Client: The target is an Immunity protein 63 domain-containing protein from Gammaproteobacteria.

Target sequence: MPMKSIEYIQKEVALIGEALCGESKPAYLFSVASSPTHSGAPHIEIAGDEYHFVVTERGSEFERRKTKDVDDILYWLVEGDVGDLARSCELKNRVEAQDSRRLWFQKELELLNAVNRGWAKRKEAEQKQVLNEHPFRDSI

Starting minibinder: GPTAAEKETARKQRVAMQIIKNALEESSEEIREEAQEYIDQFEEAMEEENNEGALKALEETAKTAVKEMTKEEAIDLMNKVLRFVPALQI

The two are predicted to dock like this:
Amino acid sequence: MPMKSIEYIQKEVALIGEALCGESKPAYLFSVASSPTHSGAPHIEIAGDEYHFVVTERGSEFERRKTKDVDDILYWLVEGDVGDLARSCELKNRVEAQDSRRLWFQKELELLNAVNRGWAKRKEAEQKQVLNEHPFRDSI
Amino acid sequence: GPTAAEKETARKQRVAMQIIKNALEESSEEIREEAQEYIDQFEEAMEEENNEGALKALEETAKTAVKEMTKEEAIDLMNKVLRFVPALQI
């Protein structure tokens, strides 16, 4: 399978950020780095026939995911930033004594469904697994 | 022994704890001392392969770390942590 370039991936994610946020987009979101940021934000690398999704902070590598499928790397980059948007939205609309995940899980699905229905279904399955192990816990 | 899923959960919790510890390096001594109690509880829970106890301790450590932070700093920390451990309630 022909590999997509880092520039292709950066542009695709930036276009998605524009579609979701327009002029309100925080500069740091949907702006994919190609070298370590050391700030907890991910960057991407291409090594041979694999895309690498890498998270570093203060010189330490916390995660490296590898895939041959460009859809995986795009999903990981986009769903991470969608999570940040969803949590910001939840904080602005916080319902006291309610598990915050009720609102930001739903917001993640809403945002992903606006971009890629397959990604929304993928995220929904991941959310269901989290909830299977850690059900919603409203206060007390 | 623990399943592959339980091991991955534990790994992600250790990453989240390290992110919080990095932020605590800039905190007052009082905050670092308070957080140390929860860090110790986290380590004990991890030794016992008790992912639920570890999650609770991680939540308390994060809540302690944000006490001296601006709202923007707390949001940034929480987003980094929640990318790894979405089960946290904060």

Consultant: Every structure and binding change here is a computed prediction, not a measurement.

Client: What's the verdict on R83Y with I90F in the binder?

Consultant: Favourable: predicted binding improves. On helix 4, R83 forms salt bridges with the target's D81 and D84 but sits near its positive R87. Y83 instead packs against target F53, so an aromatic contact and less repulsion may outweigh the lost bridges. Loop residue 90 only grazes the target before and after, though neither replacement is tested alone. This design becomes the parent sequence, the base for further replacements.

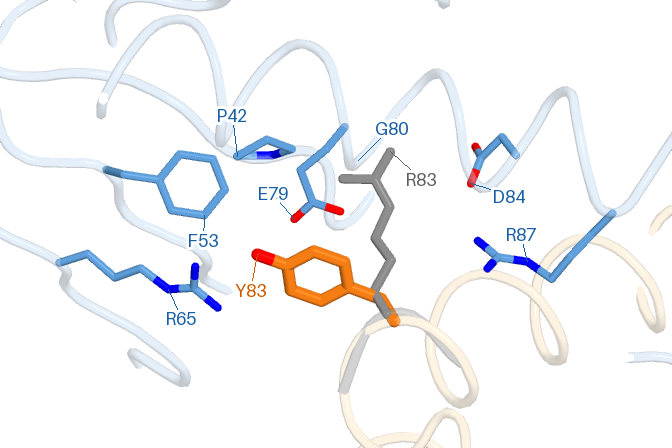
R83Y, old side chain gray and new orange, with target residues in blue, including F53, D84 and R87. Dashes in these pictures mark polar contacts in a single prediction; a bond that most other predictions lack is treated as absent in the text.

Client: Does P86W with A87V reduce the binder's affinity for the target?

Consultant: Yes, it reduces predicted affinity. In the binder's C-terminal loop, P86 rests on target V130, while tryptophan also reaches residues such as F105, K123 and E126. V87 keeps alanine's contact with target H134. Lost proline rigidity or crowding at 87 could be responsible. The parent sequence stays.

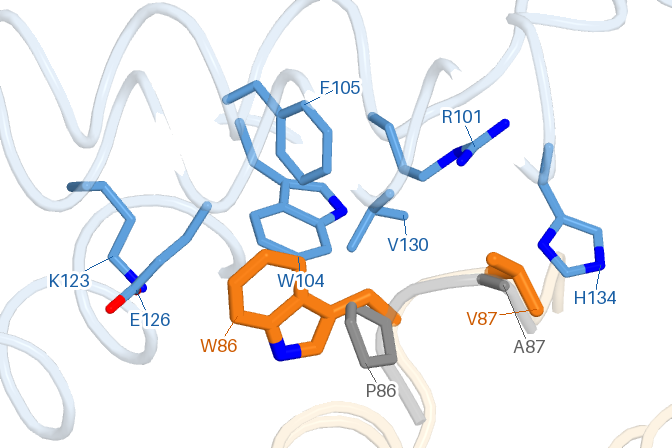
P86W and A87V, with target W104, F105, V130 and H134.

Client: Evaluate Q18M: better binder, worse binder, or equivalent?

Consultant: Worse binder, by prediction. Glutamine and methionine both lie against the target's F62 from helix 1, so the contacts don't explain the drop. Q18 is kept.

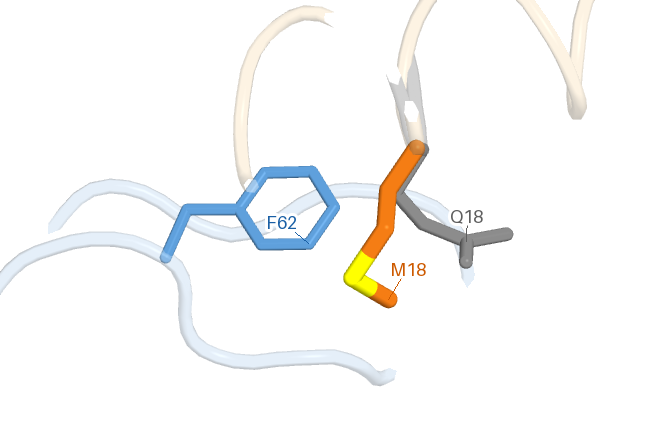
Q18M beside target F62.

Client: Will the target be bound less tightly after F90Q?

Consultant: No, about equally tightly, as modelled. F90 only brushes target R94, whereas glutamine hydrogen-bonds to target S100. The binder's M78 and N79 lose some packing, which may offset that bond. The ring seems dispensable, but the parent sequence keeps F90.

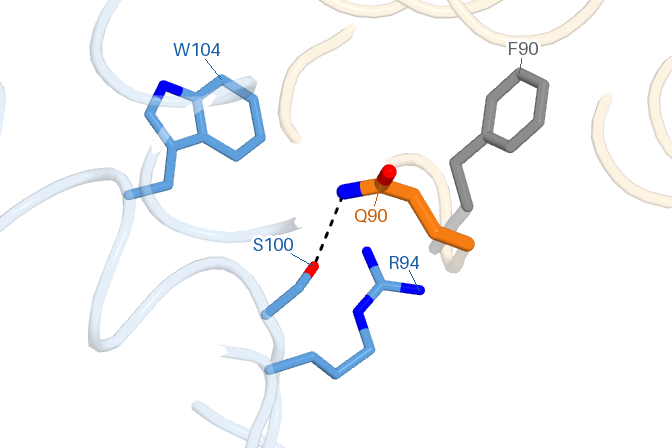
F90Q, with target R94, S100 and W104.

Client: What's the effect of I19E with N22K on binding?

Consultant: Negative, and the predicted loss is large. On helix 1, I19 packs against target F62; glutamate gives that up and brings a negative charge near target E57. K22 forms a salt bridge with E57, but loses asparagine's backbone hydrogen bond to target R58 and puts a positive charge beside that arginine. Lost packing and repulsion probably outweigh the new bridge. Neither replacement is kept.

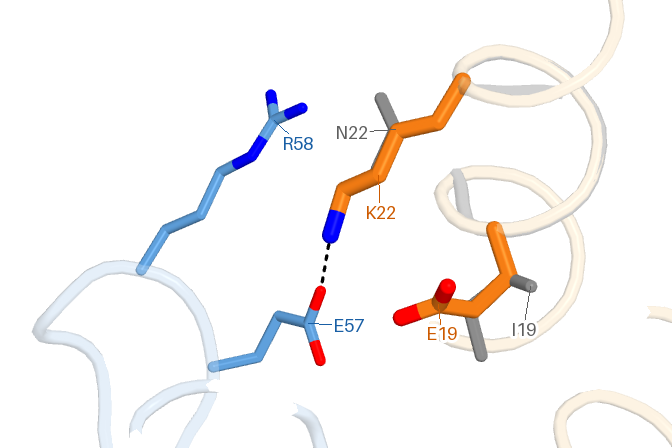
I19E and N22K near target E57 and R58, with the old binder overlaid on the new pose.

Client: What's the verdict on L55F?

Consultant: Favourable: computed binding improves. From helix 3, leucine hardly reaches the target's H134, while phenylalanine packs against both H134 and R137. A broad, flat ring suits histidine and the planar end of arginine, which likely explains the gain. The binder's E59 also regains a salt bridge with R137. F55 joins the parent sequence.

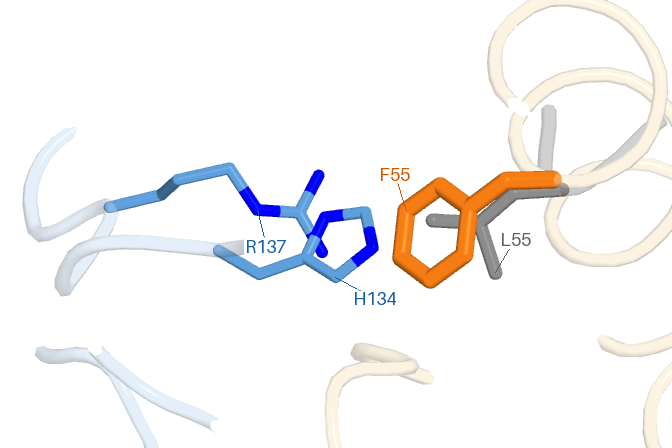
L55F, with target H134 and R137.

Client: Does L82Q with P86F reduce affinity?

Consultant: Yes, it is predicted to. L82, on helix 4, lies against the target's R87 and W104; glutamine leaves them to hydrogen-bond with the backbone of target G80. F86 spreads over the same broad patch as the earlier tryptophan. Again, wider contact brings no net benefit, although losing leucine's packing could be the cause. The parent sequence is unchanged.

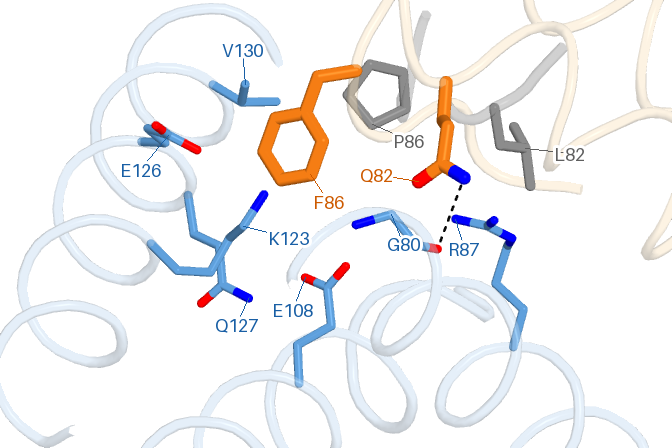
L82Q and P86F, with target G80, R87, K123, E126 and V130.

Client: Evaluate A87L: better, worse, or equivalent?

Consultant: A far worse binder in the prediction. A87 sits against target H134, and its backbone hydrogen-bonds to target R137. Leucine still touches H134, but that bond disappears, as does the contact between the binder's F55 and H134. The space seems too tight for a larger side chain, so alanine stays.

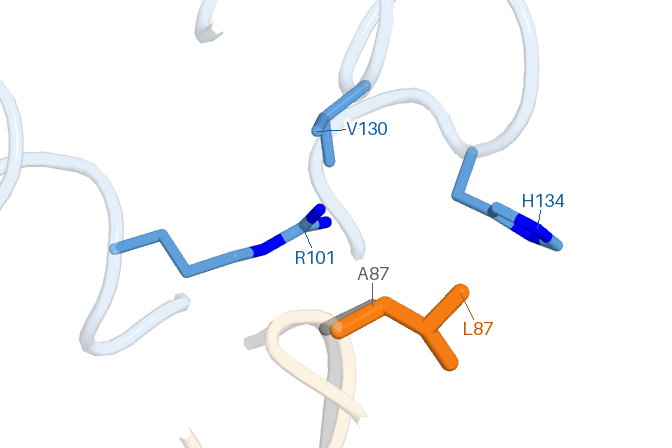
A87L, with target R101, V130 and H134.

Client: Will the target be bound less tightly after I19N with F55S?

Consultant: Yes, far less tightly, by prediction. I19 normally meets target F62, and F55 meets target H134 and R137. With small polar residues at both positions, the binder can't be placed reliably, so there are no new contacts to interpret. Stripping hydrophobic packing from separate patches is a plausible cause. Both replacements are dropped.

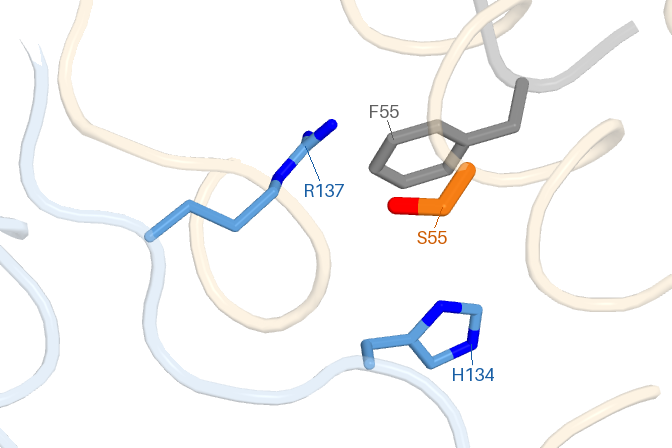
F55S, with target H134 and R137.

Client: What's the effect of K80Y with A87D?

Consultant: Negative, with much weaker modelled binding. On helix 4, K80 makes a salt bridge to target E57 and a hydrogen bond to the backbone of target S39. Tyrosine trades these for a hydrogen bond to E57 and packing that includes target V55 and F62. D87 hydrogen-bonds to target H134, and its backbone bond shifts from target R137 to R101. Either the lost charge pair or the altered loop could be costly. The parent sequence stands.

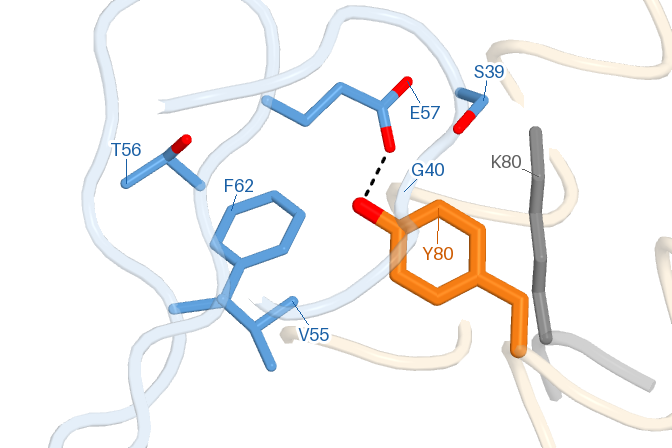
K80Y, with target S39, V55, E57 and F62.

Client: What's the verdict on K71W?

Consultant: Neutral. Predicted binding is about unchanged. Lysine on helix 4 already touches target L91, and tryptophan extends that contact to target K92. The extra surface apparently adds little, and K71 remains.

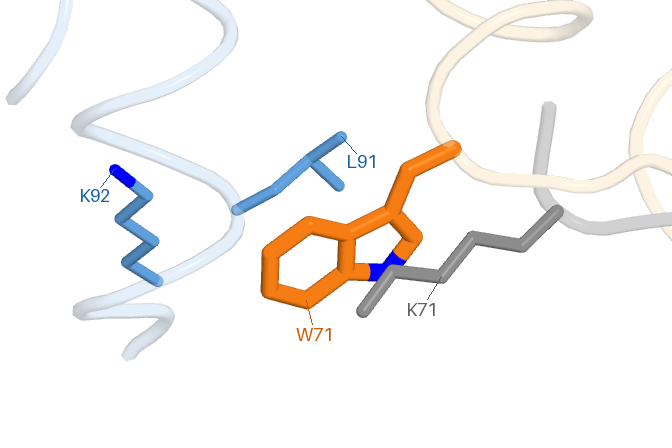
K71W beside target L91 and K92.

Client: Does F84M reduce the binder's affinity?

Consultant: No, it leaves expected affinity roughly as is. F84, on helix 4, contacts the target's V55 and E63, while methionine settles against its F62. A flexible hydrophobic side chain seems an adequate substitute for the ring, but the parent sequence retains F84.

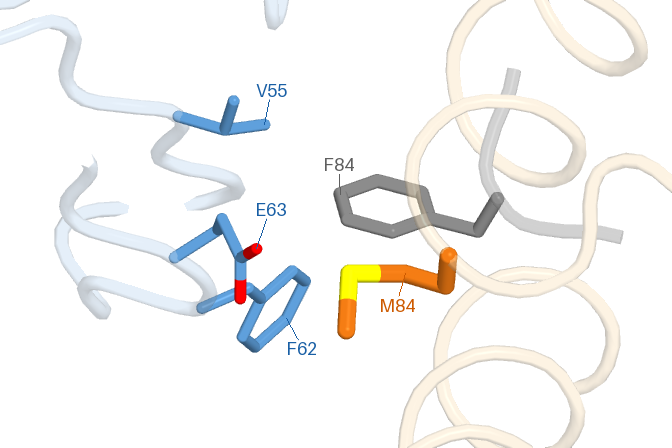
F84M, with target V55, F62 and E63.

Client: Evaluate E59K with Q89E: better, worse, or equivalent?

Consultant: Worse binder, as computed. Reversing the charge at 59, on helix 3, removes the salt bridge to target R137 and leaves no lasting contact. In the loop, Q89 hydrogen-bonds to the target's D99 and S100; glutamate loses those bonds and sets its negative charge beside D99. Both changes look unhelpful, though their shares can't be separated. Neither carries forward.

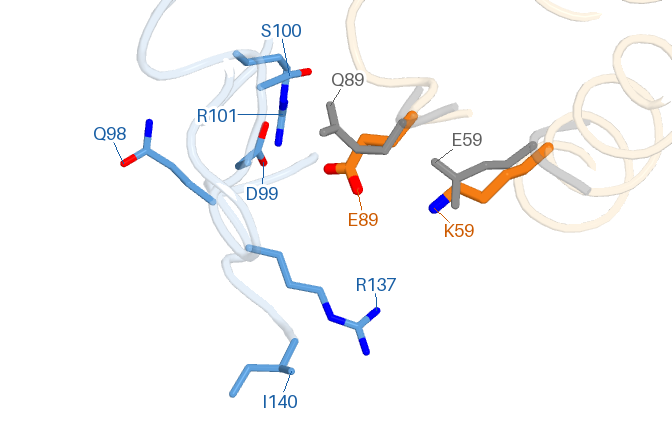
E59K and Q89E, with target D99, S100 and R137.

Client: Will the target be bound less tightly after F90E?

Consultant: Yes, much less tightly, according to the prediction. Phenylalanine's light touch on target R94 gives way to no stable contact, and the binder's N79 stops packing against target D84. F90Q loses the ring and that packing without penalty, so these losses don't explain the drop. Negative charge may be the problem, perhaps through target D99. The replacement is dropped.

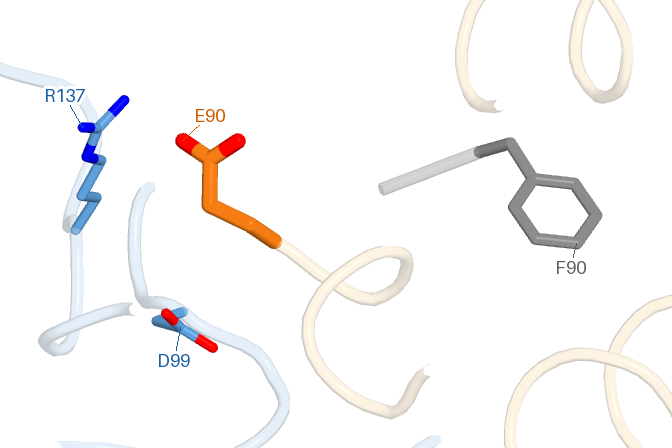
F90E with target D99 and R137, the old binder overlaid on the new pose.

Client: What's the effect of A74L with F90I?

Consultant: Positive, as predicted. A74, on helix 4, has no consistent target contact, whereas leucine reaches target L91, a natural hydrophobic partner. Residue 90 returns to its starting isoleucine, now with a backbone hydrogen bond to target R94, and the binder's I75 gains packing against target R87. Either replacement may supply the benefit, and both enter the parent sequence.

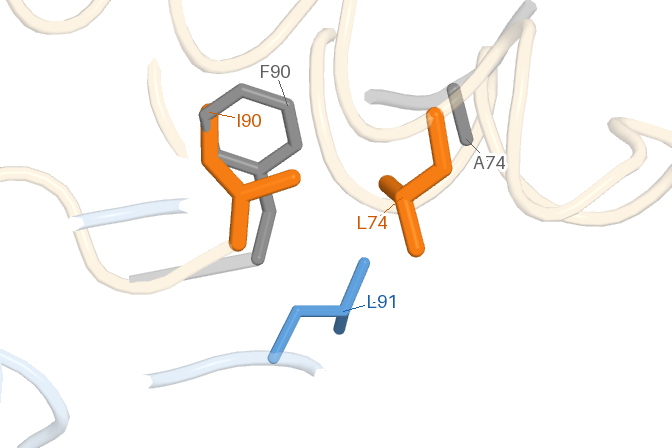
A74L and F90I, with target L91.

Client: What's the verdict on A87L in this parent sequence?

Consultant: Unfavourable, with weaker predicted binding. Leucine keeps alanine's contact with target H134, and this time the backbone bond to target R137 survives, which may be why the loss is milder. The binder's F55 again loses contact with H134, suggesting that leucine competes with it for room. A87 stays.

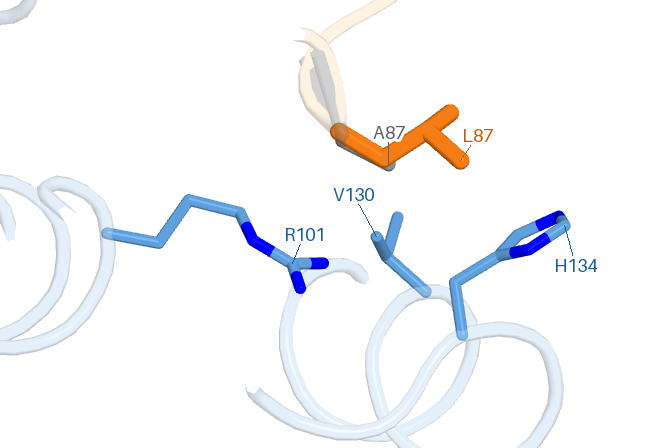
A87L among target R101, V130 and H134.

Client: Which design comes out best overall?

Consultant: The one carrying L55F, A74L and R83Y. It is predicted to bind far better than the start, with a confidently modelled interface.

Its sequence: GPTAAEKETARKQRVAMQIIKNALEESSEEIREEAQEYIDQFEEAMEEENNEGAFKALEETAKTAVKEMTKEELIDLMNKVLYFVPALQI

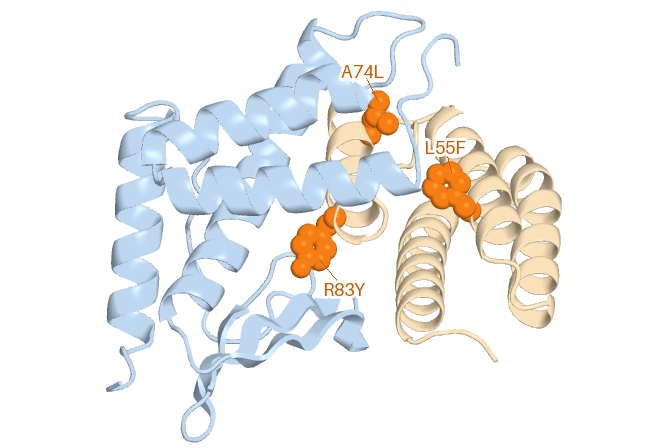
The whole final complex, target pale blue and binder pale orange, with side chains that differ from the start as orange spheres.

Client: What does this target want from a binder?

Consultant: The predictions favour hydrophobic packing across several patches. The clearest case is an aromatic ring at binder position 55, against target H134 and R137. Paired replacements support tyrosine at 83 against target F53, leucine at 74 against target L91, and keeping I19 on target F62 and L82 on target R87 and W104.

They also favour keeping the polar partnerships, again judging from paired changes: binder K80 with target E57, binder E59 with target R137, and binder Q89 with target D99 and S100. Binder position 87 does best as a small alanine, and 18 prefers glutamine to methionine, while 71 tolerates tryptophan and 84 methionine.

Designs fare worse in the predictions with bulk at 87, with an acidic residue at 90, and in combinations that put acids at 19, 87 or 89 or large rings in place of P86. Touching more of the target is not enough by itself to improve predicted binding.